Variants of an antibody Fv against a DUF5678 domain-containing protein

The target is a bacterial DUF5678 domain-containing protein, and the sequence used here may cover just one domain of it. The site combines one face of a helix, neighbouring strands and loops, and a largely hydrophobic strand at the C-terminus.

Target sequence: MSDKLSMSQIEKNFHDEWVLIEDPETTDTLQIKSGKVLWHSKDEDEVLRKFGELSPKHSAIIYIGRIIDDKVIII

Starting Fv: VH: QVQLQESGPGLVKPSETLSLTCTVSGFLITLSYWHWVRQAPGKGLEWLGVINNRGTTYYNTPFTSRLTISVDTSKNQFSLKLSSVTAADTAVYYCAREKSFSFAHWGQGTLVTVSS VL: EIVLTQSPDFQSVTPKEKVTITCRASQSVIDFLHWYQQKPDQSPKLLIKHASTLASGIPSRFSGSGSGTDFTLTINSLEAEDAATYYCQQSYSTPYTFGQGTKLEIK

Predicted starting complex, target first:
């Protein structure tokens, strides 16, 4: 079974956190619709360390919070 | 650890293009947002713009017609081009890495003088 | 564009005294407000992130407070090495902006 979460669920669960997402489903404009959450933290460095440790083949790192511009790193 | 170094010509003639490169070591350029900031002599800091790992840019309003920021992932570098320069563009130019919304890492800065 | 106004522009301070510097934003930046120290001929150095969190390696005599539109940087017991120019900066919305700077000198 897929353990993917929708962006709505991610936004609800991880407010004001950085989230590492594996195999993100994206729109044609690369907006994230869903994905498997591998790690989350208020500390960006913790998420970056987990990215290095887990080495997901396709991933995104995104900030979930109240800012005007999205912070997304798609890898 | 993470180091940023600006490089490029220190003297540029009016109406020409100012071109700078920031070389990043100790961190993959694909894992951050990268900024240019400048400081005219005796003046404050002025944010110029940002680029992410996929080439998406945001420029400060006065510079939208003259500024281009680009990234070269194979060289772990990002660059600035500012066209049609005048004496008002004389400044120290810094590159910076954004971490968690603040500028944790800065280059040393390079003075660019616009003069005939 | 979010304008950040610092006060004062300049302050001459006796060692060991408390220094306060304010930064006022033209609209709320929540806590996306950061403080930098810059000494002559040097790059800026991050002091305080997210209004009140000390950056790595910064002495505990530095502190920050505030949220929304009104922010304060405090140096509780000024050292000679703290003579510098201080900038606030917001990262809530592009374009990112800096305050105009506050220069501190030692009497």
């Amino acid at each position: 079974m897929s353990d993917k979460l929708s962006m709505s669920q991610i936004e609800k669960n991880f407010h004001d956190e950085w989230v590492l997402i594996e195999d993100p489903e994206t729109t044609d404009t690369l907006q994230i619709k869903s994905g498997k959450v591998l790690w989350h933290s208020k500390d960006e460095d913790e998420v970056l360390r987990k990215f290095g440790e887990l080495s997901p083949k396709h991933s995104a790192i995104i900030y979930i919070g109240r800012i005007i511009d999205d912070k997304v790193i798609i890898i | 650890q993470v180091q940023l170094q600006e490089s490029g010509p220190g003297l540029v003639k009016p109406s020409e293009t100012l071109s700078l490169t920031c070389t990043v070591s100790g961190f993959l350029i694909t894992l951050s947002y990268w900024h240019w900031v400048r400081q005219a002599p005796g003046k404050g800091l002025e944010w110029l713009g940002v680029i992410n790992n996929r080439g998406t840019t945001y420029y400060n309003t006065p510079f939208t017609s003259r500024l281009t920021i680009s990234v070269d992932t194979s060289k772990n570098q990002f660059s600035l081009k500012l066209s049609s320069v005048t004496a008002a563009d004389t400044a120290v130019y810094y590159c910076a890495r954004e971490k968690s919304f603040s500028f944790a890492h800065w280059g040393q800065g390079t003075l660019v003088t616009v003069s005939s | 564009e979010i304008v950040l106004t610092q006060s004062p522009d300049f302050q001459s301070v006796t060692p060991k005294e408390k220094v306060t510097i304010t930064c006022r934003a033209s609209q709320s930046v929540i806590d996306f407000l950061h403080w930098y120290q810059q000494k002559p001929d040097q790059s800026p150095k991050l002091l305080i992130k997210h209004a009140s969190t000390l950056a790595s390696g910064i002495p505990s005599r530095f502190s920050g407070s505030g949220s929304g539109t009104d922010f304060t940087l405090t140096i509780n017991s000024l050292e000679a090495e703290d003579a510098a120019t201080y900038y606030c900066q917001q990262s809530y919305s592009t374009p990112y902006t800096f305050g105009q700077g506050t220069k501190l000198e030692i009497k």

Nothing here is measured: every structure and every effect on binding is a prediction. Numbering runs sequentially along each chain, not by an antibody scheme, and binder residues are marked heavy or light.

The target helix presents E44, D45, L48 and F51, while W18 and Y63 form an aromatic patch. A loop from target R66 to D69 leads into the terminal strand, K71 to I75. In the starting model, the heavy chain covers the helix and terminal strand, the light chain covers the loop, and both reach target Y63, I67 and K71. Each round applies its swaps to the parent, meaning the best design so far.

1. The binder bearing heavy L31I and light S93K is predicted to engage the target less tightly than the parent does. In the parent, heavy L31 in CDR-H1 rests against target F51 and I75, and light S93 in CDR-L3 lies against target I68. The variant cannot be placed reliably on the target, so its contacts are unknown. Isoleucine branches closer to the backbone than leucine, and lysine brings a charge near a nonpolar residue; either could be responsible. Neither swap is kept.

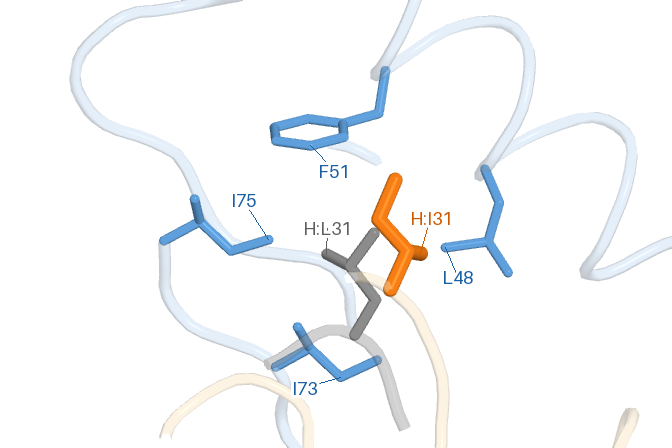
Heavy L31I near target L48, F51, I73 and I75, with the old side chain in gray, the new one in orange and target residues in blue. Here and below, any dashes link polar atoms that lie close in one sampled model; the text counts only contacts that most of the models share.

2. Introducing heavy N52V/F101T decreases predicted affinity. Heavy N52 only grazes target V72, whereas heavy F101 in CDR-H3 sits among target W18, Y63, I67 and K71. No dependable structure emerges for the variant complex. A small, polar threonine plausibly leaves that mostly hydrophobic pocket underfilled, though the valine may also contribute. The parent stays.

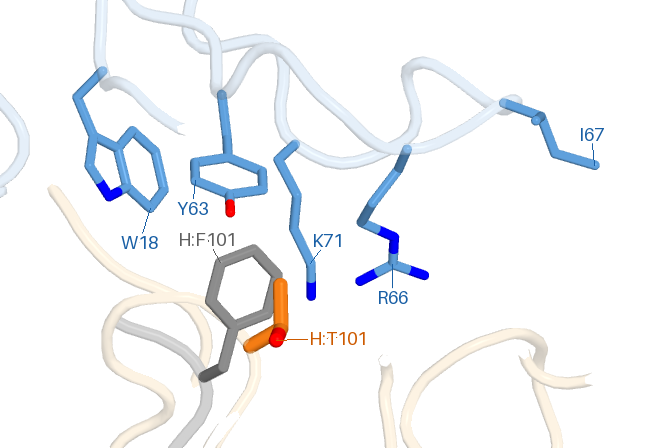
Heavy F101T with target W18, Y63, R66, I67 and K71.

3. Heavy L31Q/R97I is expected to lower affinity sharply. Glutamine puts a polar amide where leucine meets target F51 and I75. Heavy R97, at the base of CDR-H3, only brushes target L48, but replacing it removes a positive charge near a helix that carries acidic residues. Both costs are inferred from the parent, since the variant's binding geometry is uncertain. The pair is dropped.

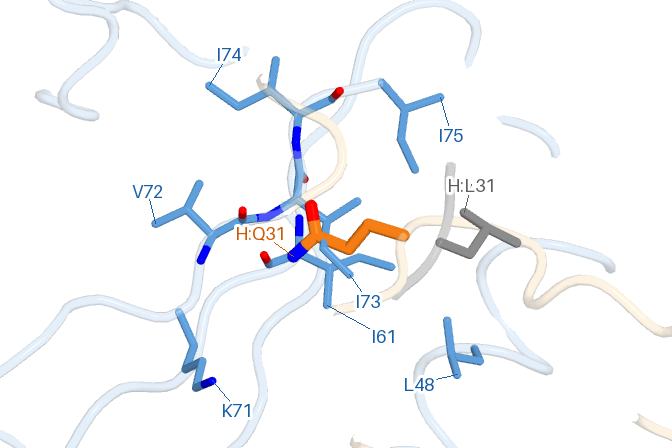
Heavy L31Q overlaid on the parent's pose, with target residues including L48, I73, I74 and I75.

4. With heavy S100F and light Y92E, the binder is modelled as holding the target less tightly than the parent does. Heavy S100 hydrogen-bonds to target E44 through both backbone and side chain, and light Y92 lies across target I67 and I68. Phenylalanine lacks the serine hydroxyl, and glutamate offers a charge to a nonpolar surface. The new contacts are unresolved and the two effects cannot be separated. Neither swap carries forward.

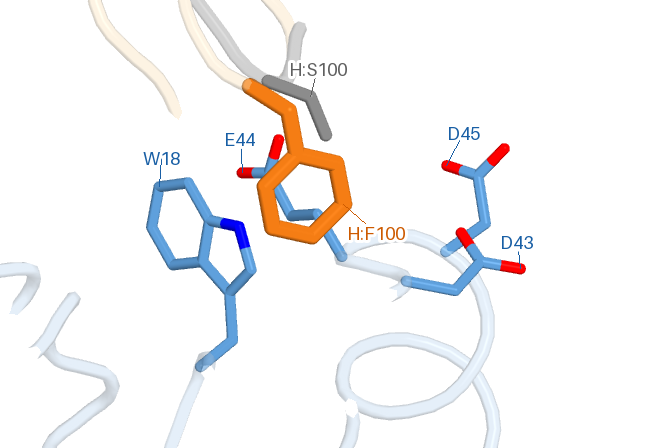
Heavy S100F overlaid on the parent's pose, beside target W18, D43, E44 and D45.

5. Introducing light F32Q/S93M reduces computed affinity. Light F32 in CDR-L1 presses against target Y63 and I67, close to where light S93 meets target I68. Trading an aromatic ring for a flexible amide may weaken that packing, and methionine may need more room than serine. With no trustworthy model of the variant complex, both remain guesses. The parent is retained.

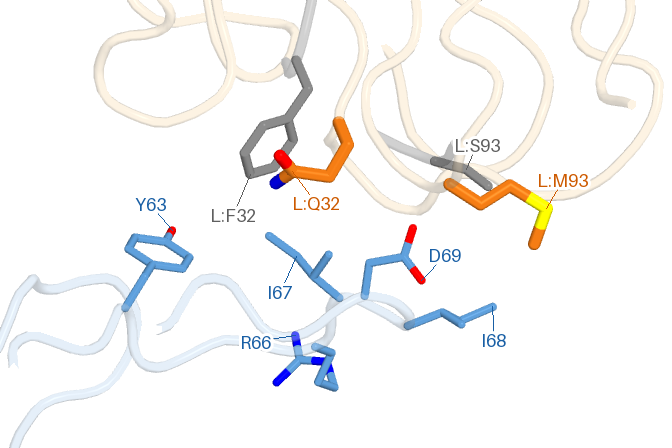
Light F32Q/S93M with target Y63, R66, I67, I68 and D69.

6. Heavy L31Y is expected to lower affinity. Because the swap comes alone, the loss can be assigned to replacing the leucine that touches target F51 and I75. The tyrosine's position cannot be established, so contacts offer no firm explanation. This particular parent may accommodate the larger ring poorly, and leucine stays.

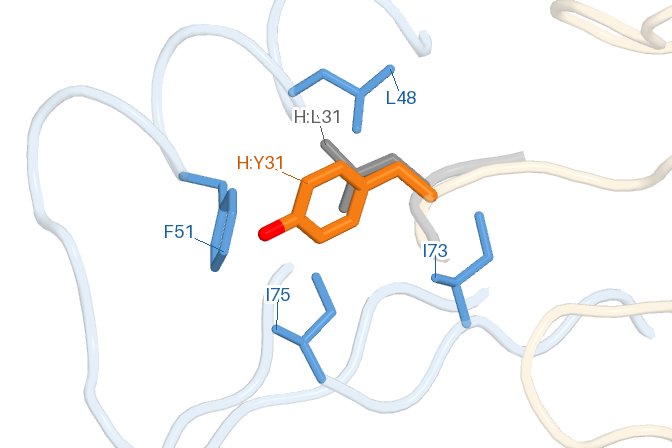
Heavy L31Y with target L48, F51, I73 and I75.

7. The binder bearing heavy K99S and light T94Y is predicted to engage the target far more tightly than the parent does. Heavy K99 packs and forms a salt bridge with target D45. Its replacement hydrogen-bonds to the same aspartate, and heavy R97 takes over the salt bridge, perhaps because serine leaves it room. The heavy S100 hydroxyl also shifts from the side chain of target E44 to its backbone. Light Y94 keeps the packing and backbone hydrogen bond that threonine makes with target D69, but its longer side chain bonds to target K71 instead. Either rearrangement could supply the gain, and both swaps enter the new parent.

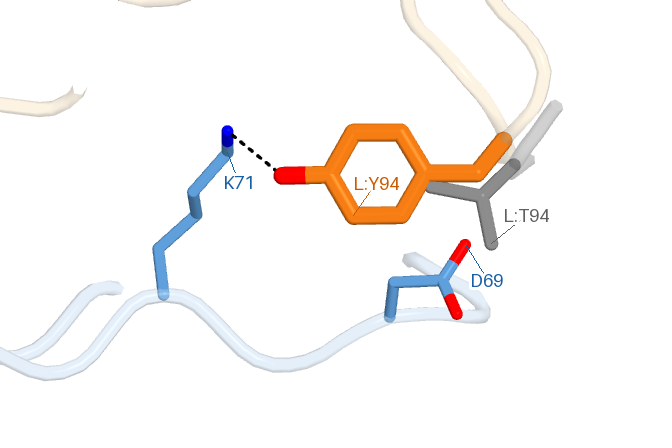
Light T94Y with target D69 and K71.

8. Introducing heavy S99Y and light Y94E greatly decreases predicted affinity. The variant has no well-defined placement, but the parent suggests two problems. A bulky tyrosine could crowd the spot where heavy S99 and R97 meet target D45. Glutamate removes the ring that lies on target D69 and reaches K71, and it sets a negative charge beside the aspartate. Both swaps are discarded.

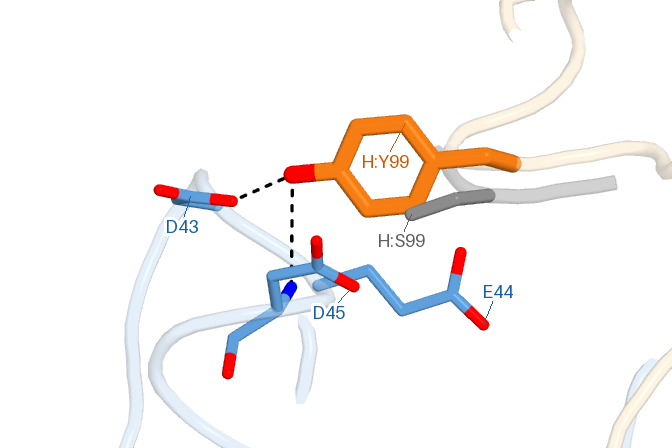
Heavy S99Y with target D43, E44 and D45.

9. Heavy F27Y is expected to weaken binding. The phenylalanine in CDR-H1 sits against L48 on the target helix, while tyrosine makes only glancing contact there. The sole chemical difference is a hydroxyl, whose need for space or a polar partner may pull the ring away from the leucine. The parent keeps phenylalanine.

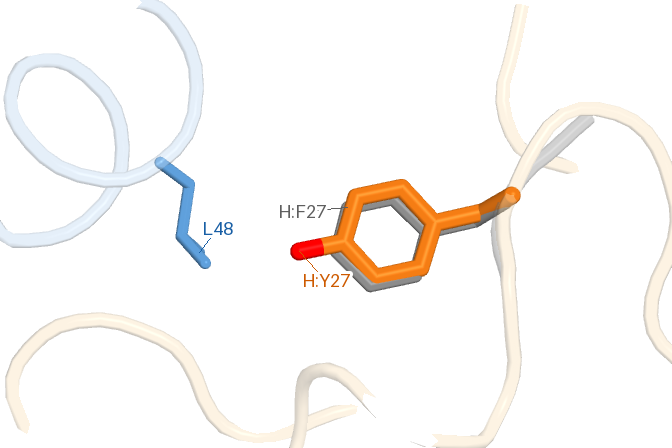
Heavy F27Y with target L48.

10. The binder carrying heavy N53I is computed to engage the target less tightly than the parent does. Heavy N53 in CDR-H2 hydrogen-bonds to the backbone of target I74. Isoleucine cannot do this and leans on target I73 instead. Elsewhere, heavy L31 loses contact with target I75, and light Y94 loses its bond to target K71. The asparagine seems to help align the terminal strand, whose backbone needs polar partners even where its side chains are hydrophobic. The swap is not kept.

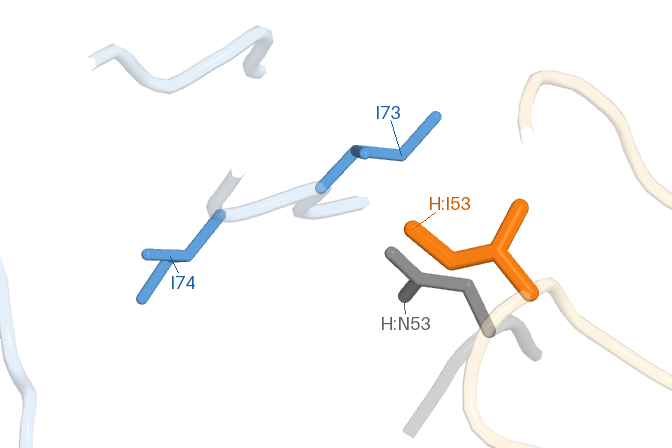
Heavy N53I with target I73 and I74.

11. Introducing heavy L31Y into the current parent leaves predicted affinity about unchanged. Tyrosine preserves the contact with target F51 and exchanges target I75 for I74, apparently an even trade. The same swap is unfavorable in round 6, before heavy K99S and light T94Y are present, so its effect seems to depend on the rest of the interface. With no clear gain, leucine remains.

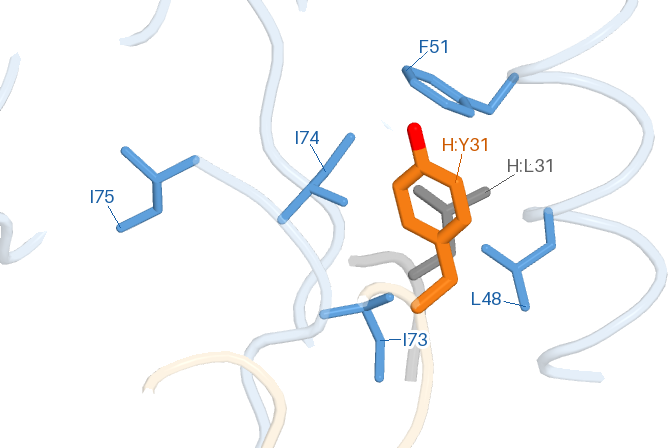
Heavy L31Y with target L48, F51, I73, I74 and I75.

12. Heavy S100H with light I30D is expected to lower affinity substantially. Histidine adds packing against target W18 and Y63 and a hydrogen bond to W18. Its backbone still bonds to target E44, but the serine hydroxyl's bond to that residue's backbone is gone. Light I30 rests on target R66, whereas aspartate hardly reaches it and forms no salt bridge despite the opposite charge. The cost could lie at either position, and the added contacts evidently do not repay it. The parent is unchanged.

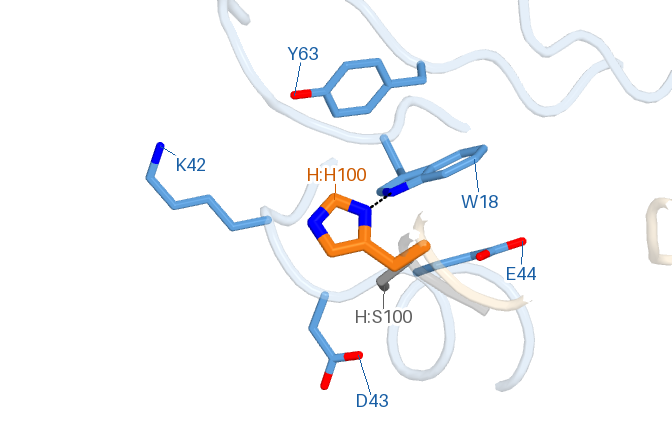
Heavy S100H with target W18, K42, D43, E44 and Y63.

13. The binder bearing heavy T30I and light I30Y is predicted to hold the target more tightly than the parent does. Heavy position 30 only skims target I73 before and after. Light Y30 gives up isoleucine's contact with target R66 and finds no consistent partner in this model. The contacts of the swapped residues therefore do not explain the gain. A new backbone-to-backbone hydrogen bond between light Y92 and target I68 suggests an indirect effect on how the light chain seats against the loop. Both swaps carry forward.

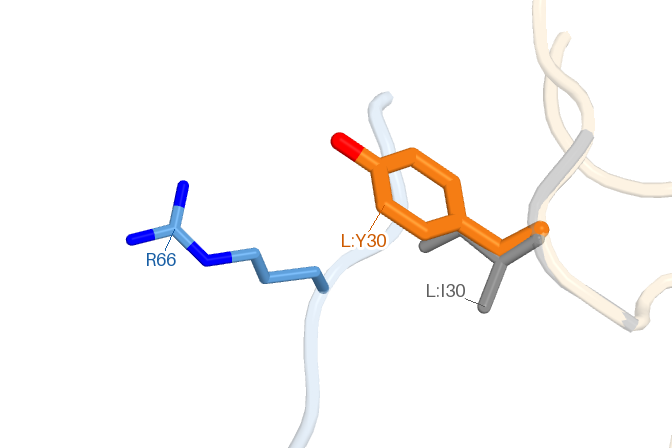
Light I30Y with target R66.

14. Introducing light Y96N decreases computed affinity. The tyrosine in CDR-L3 hydrogen-bonds to target K71, while the shorter asparagine makes no lasting contact with the target. Light Y92 picks up packing against target R66 but loses its backbone bond with target I68. Polarity alone appears insufficient here, since the side chain must also reach the lysine. Tyrosine is retained.

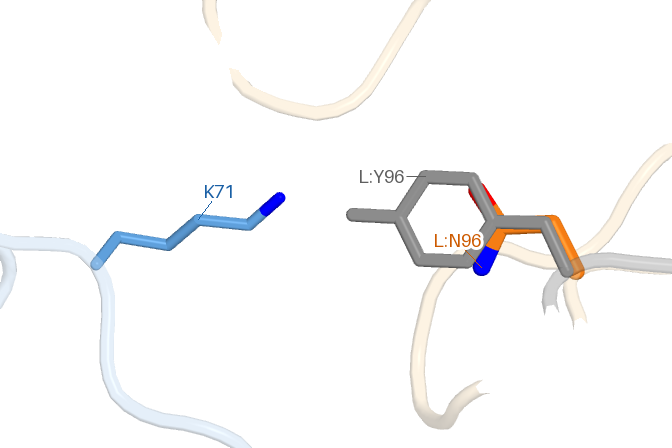
Light Y96N with target K71.

15. Light F32H/Y94M is expected to reduce affinity. Histidine keeps phenylalanine's contacts with target Y63 and I67 and adds a hydrogen bond to the backbone of target R66, which light Y92 now also touches. Methionine preserves the interactions with target D69 but loses the hydrogen bond to target K71. That loss, or the more polar ring at light position 32, may outweigh the additions. Neither swap is adopted.

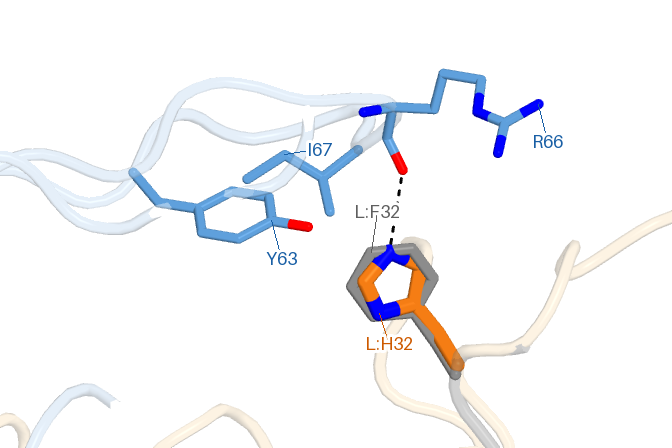
Light F32H with target Y63, R66 and I67.

16. The binder bearing heavy F101L is predicted to engage the target more tightly than the parent does. Leucine contacts target W18, Y63, I67 and K71, just as phenylalanine does. Light Y92 gains packing against target R66, but this also happens in rounds 14 and 15, so it is a weak explanation by itself. Leucine may simply fit the pocket better than a flat ring, while keeping the hydrophobic bulk that the threonine of round 2 lacks. The swap is kept.

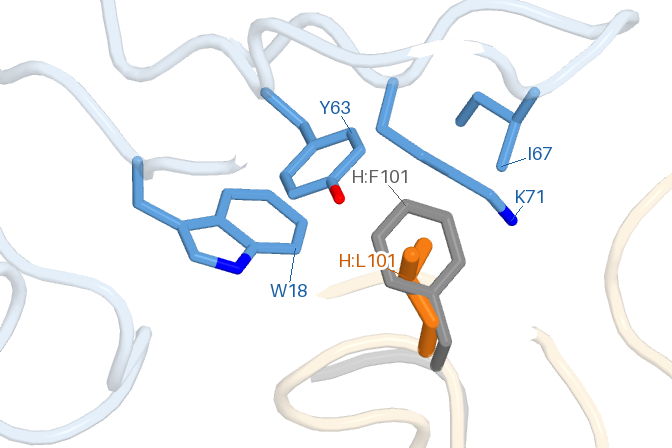
Heavy F101L with target W18, Y63, I67 and K71.

The best design of the series is the round 16 variant, carrying heavy T30I/K99S/F101L and light I30Y/T94Y. Its predicted binding is far better than that of the starting Fv, and its interface is modelled with confidence. In this complex, light Y30 does lie against target R66.

Final Fv: VH: QVQLQESGPGLVKPSETLSLTCTVSGFLIILSYWHWVRQAPGKGLEWLGVINNRGTTYYNTPFTSRLTISVDTSKNQFSLKLSSVTAADTAVYYCARESSLSFAHWGQGTLVTVSS VL: EIVLTQSPDFQSVTPKEKVTITCRASQSVYDFLHWYQQKPDQSPKLLIKHASTLASGIPSRFSGSGSGTDFTLTINSLEAEDAATYYCQQSYSYPYTFGQGTKLEIK

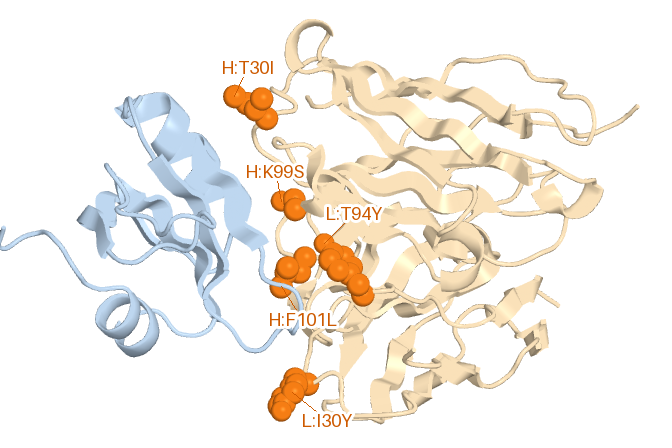
The whole final complex, with the target in pale blue, the binder in pale orange and side chains that differ from the start as orange spheres.

The predictions favor nonpolar side chains of the appropriate shape on this target's hydrophobic surfaces. Leucine is preferred to phenylalanine at heavy 101, in the pocket around target W18, Y63 and I67. Phenylalanine at heavy 27 suits target L48, and leucine at heavy 31 suits target F51 and I75, with tyrosine at best its equal. Aromatic residues at light 30, 32 and 92 together cover target Y63 and R66 to I68, although those positions are tested only in paired swaps.

Among polar contacts, the predictions favor side chains with the reach to meet specific partners. Target K71 is held by heavy E98 and the tyrosines at light 94 and 96. The backbone of the terminal strand is bonded by heavy N53 and the unvaried heavy Y33. Target E44 and D45 are met by small serines at heavy 99 and 100, with heavy R97 supplying the positive charge.

The single swaps argue against adding a hydroxyl at heavy 27, replacing the amide at heavy 53 with a hydrophobic group, or shortening light 96. Less directly, the paired swaps argue against rings at heavy 99 and 100, acidic residues at light 30, 92 and 94, and glutamine or threonine in place of the hydrophobic residues at heavy 31, heavy 101 and light 32.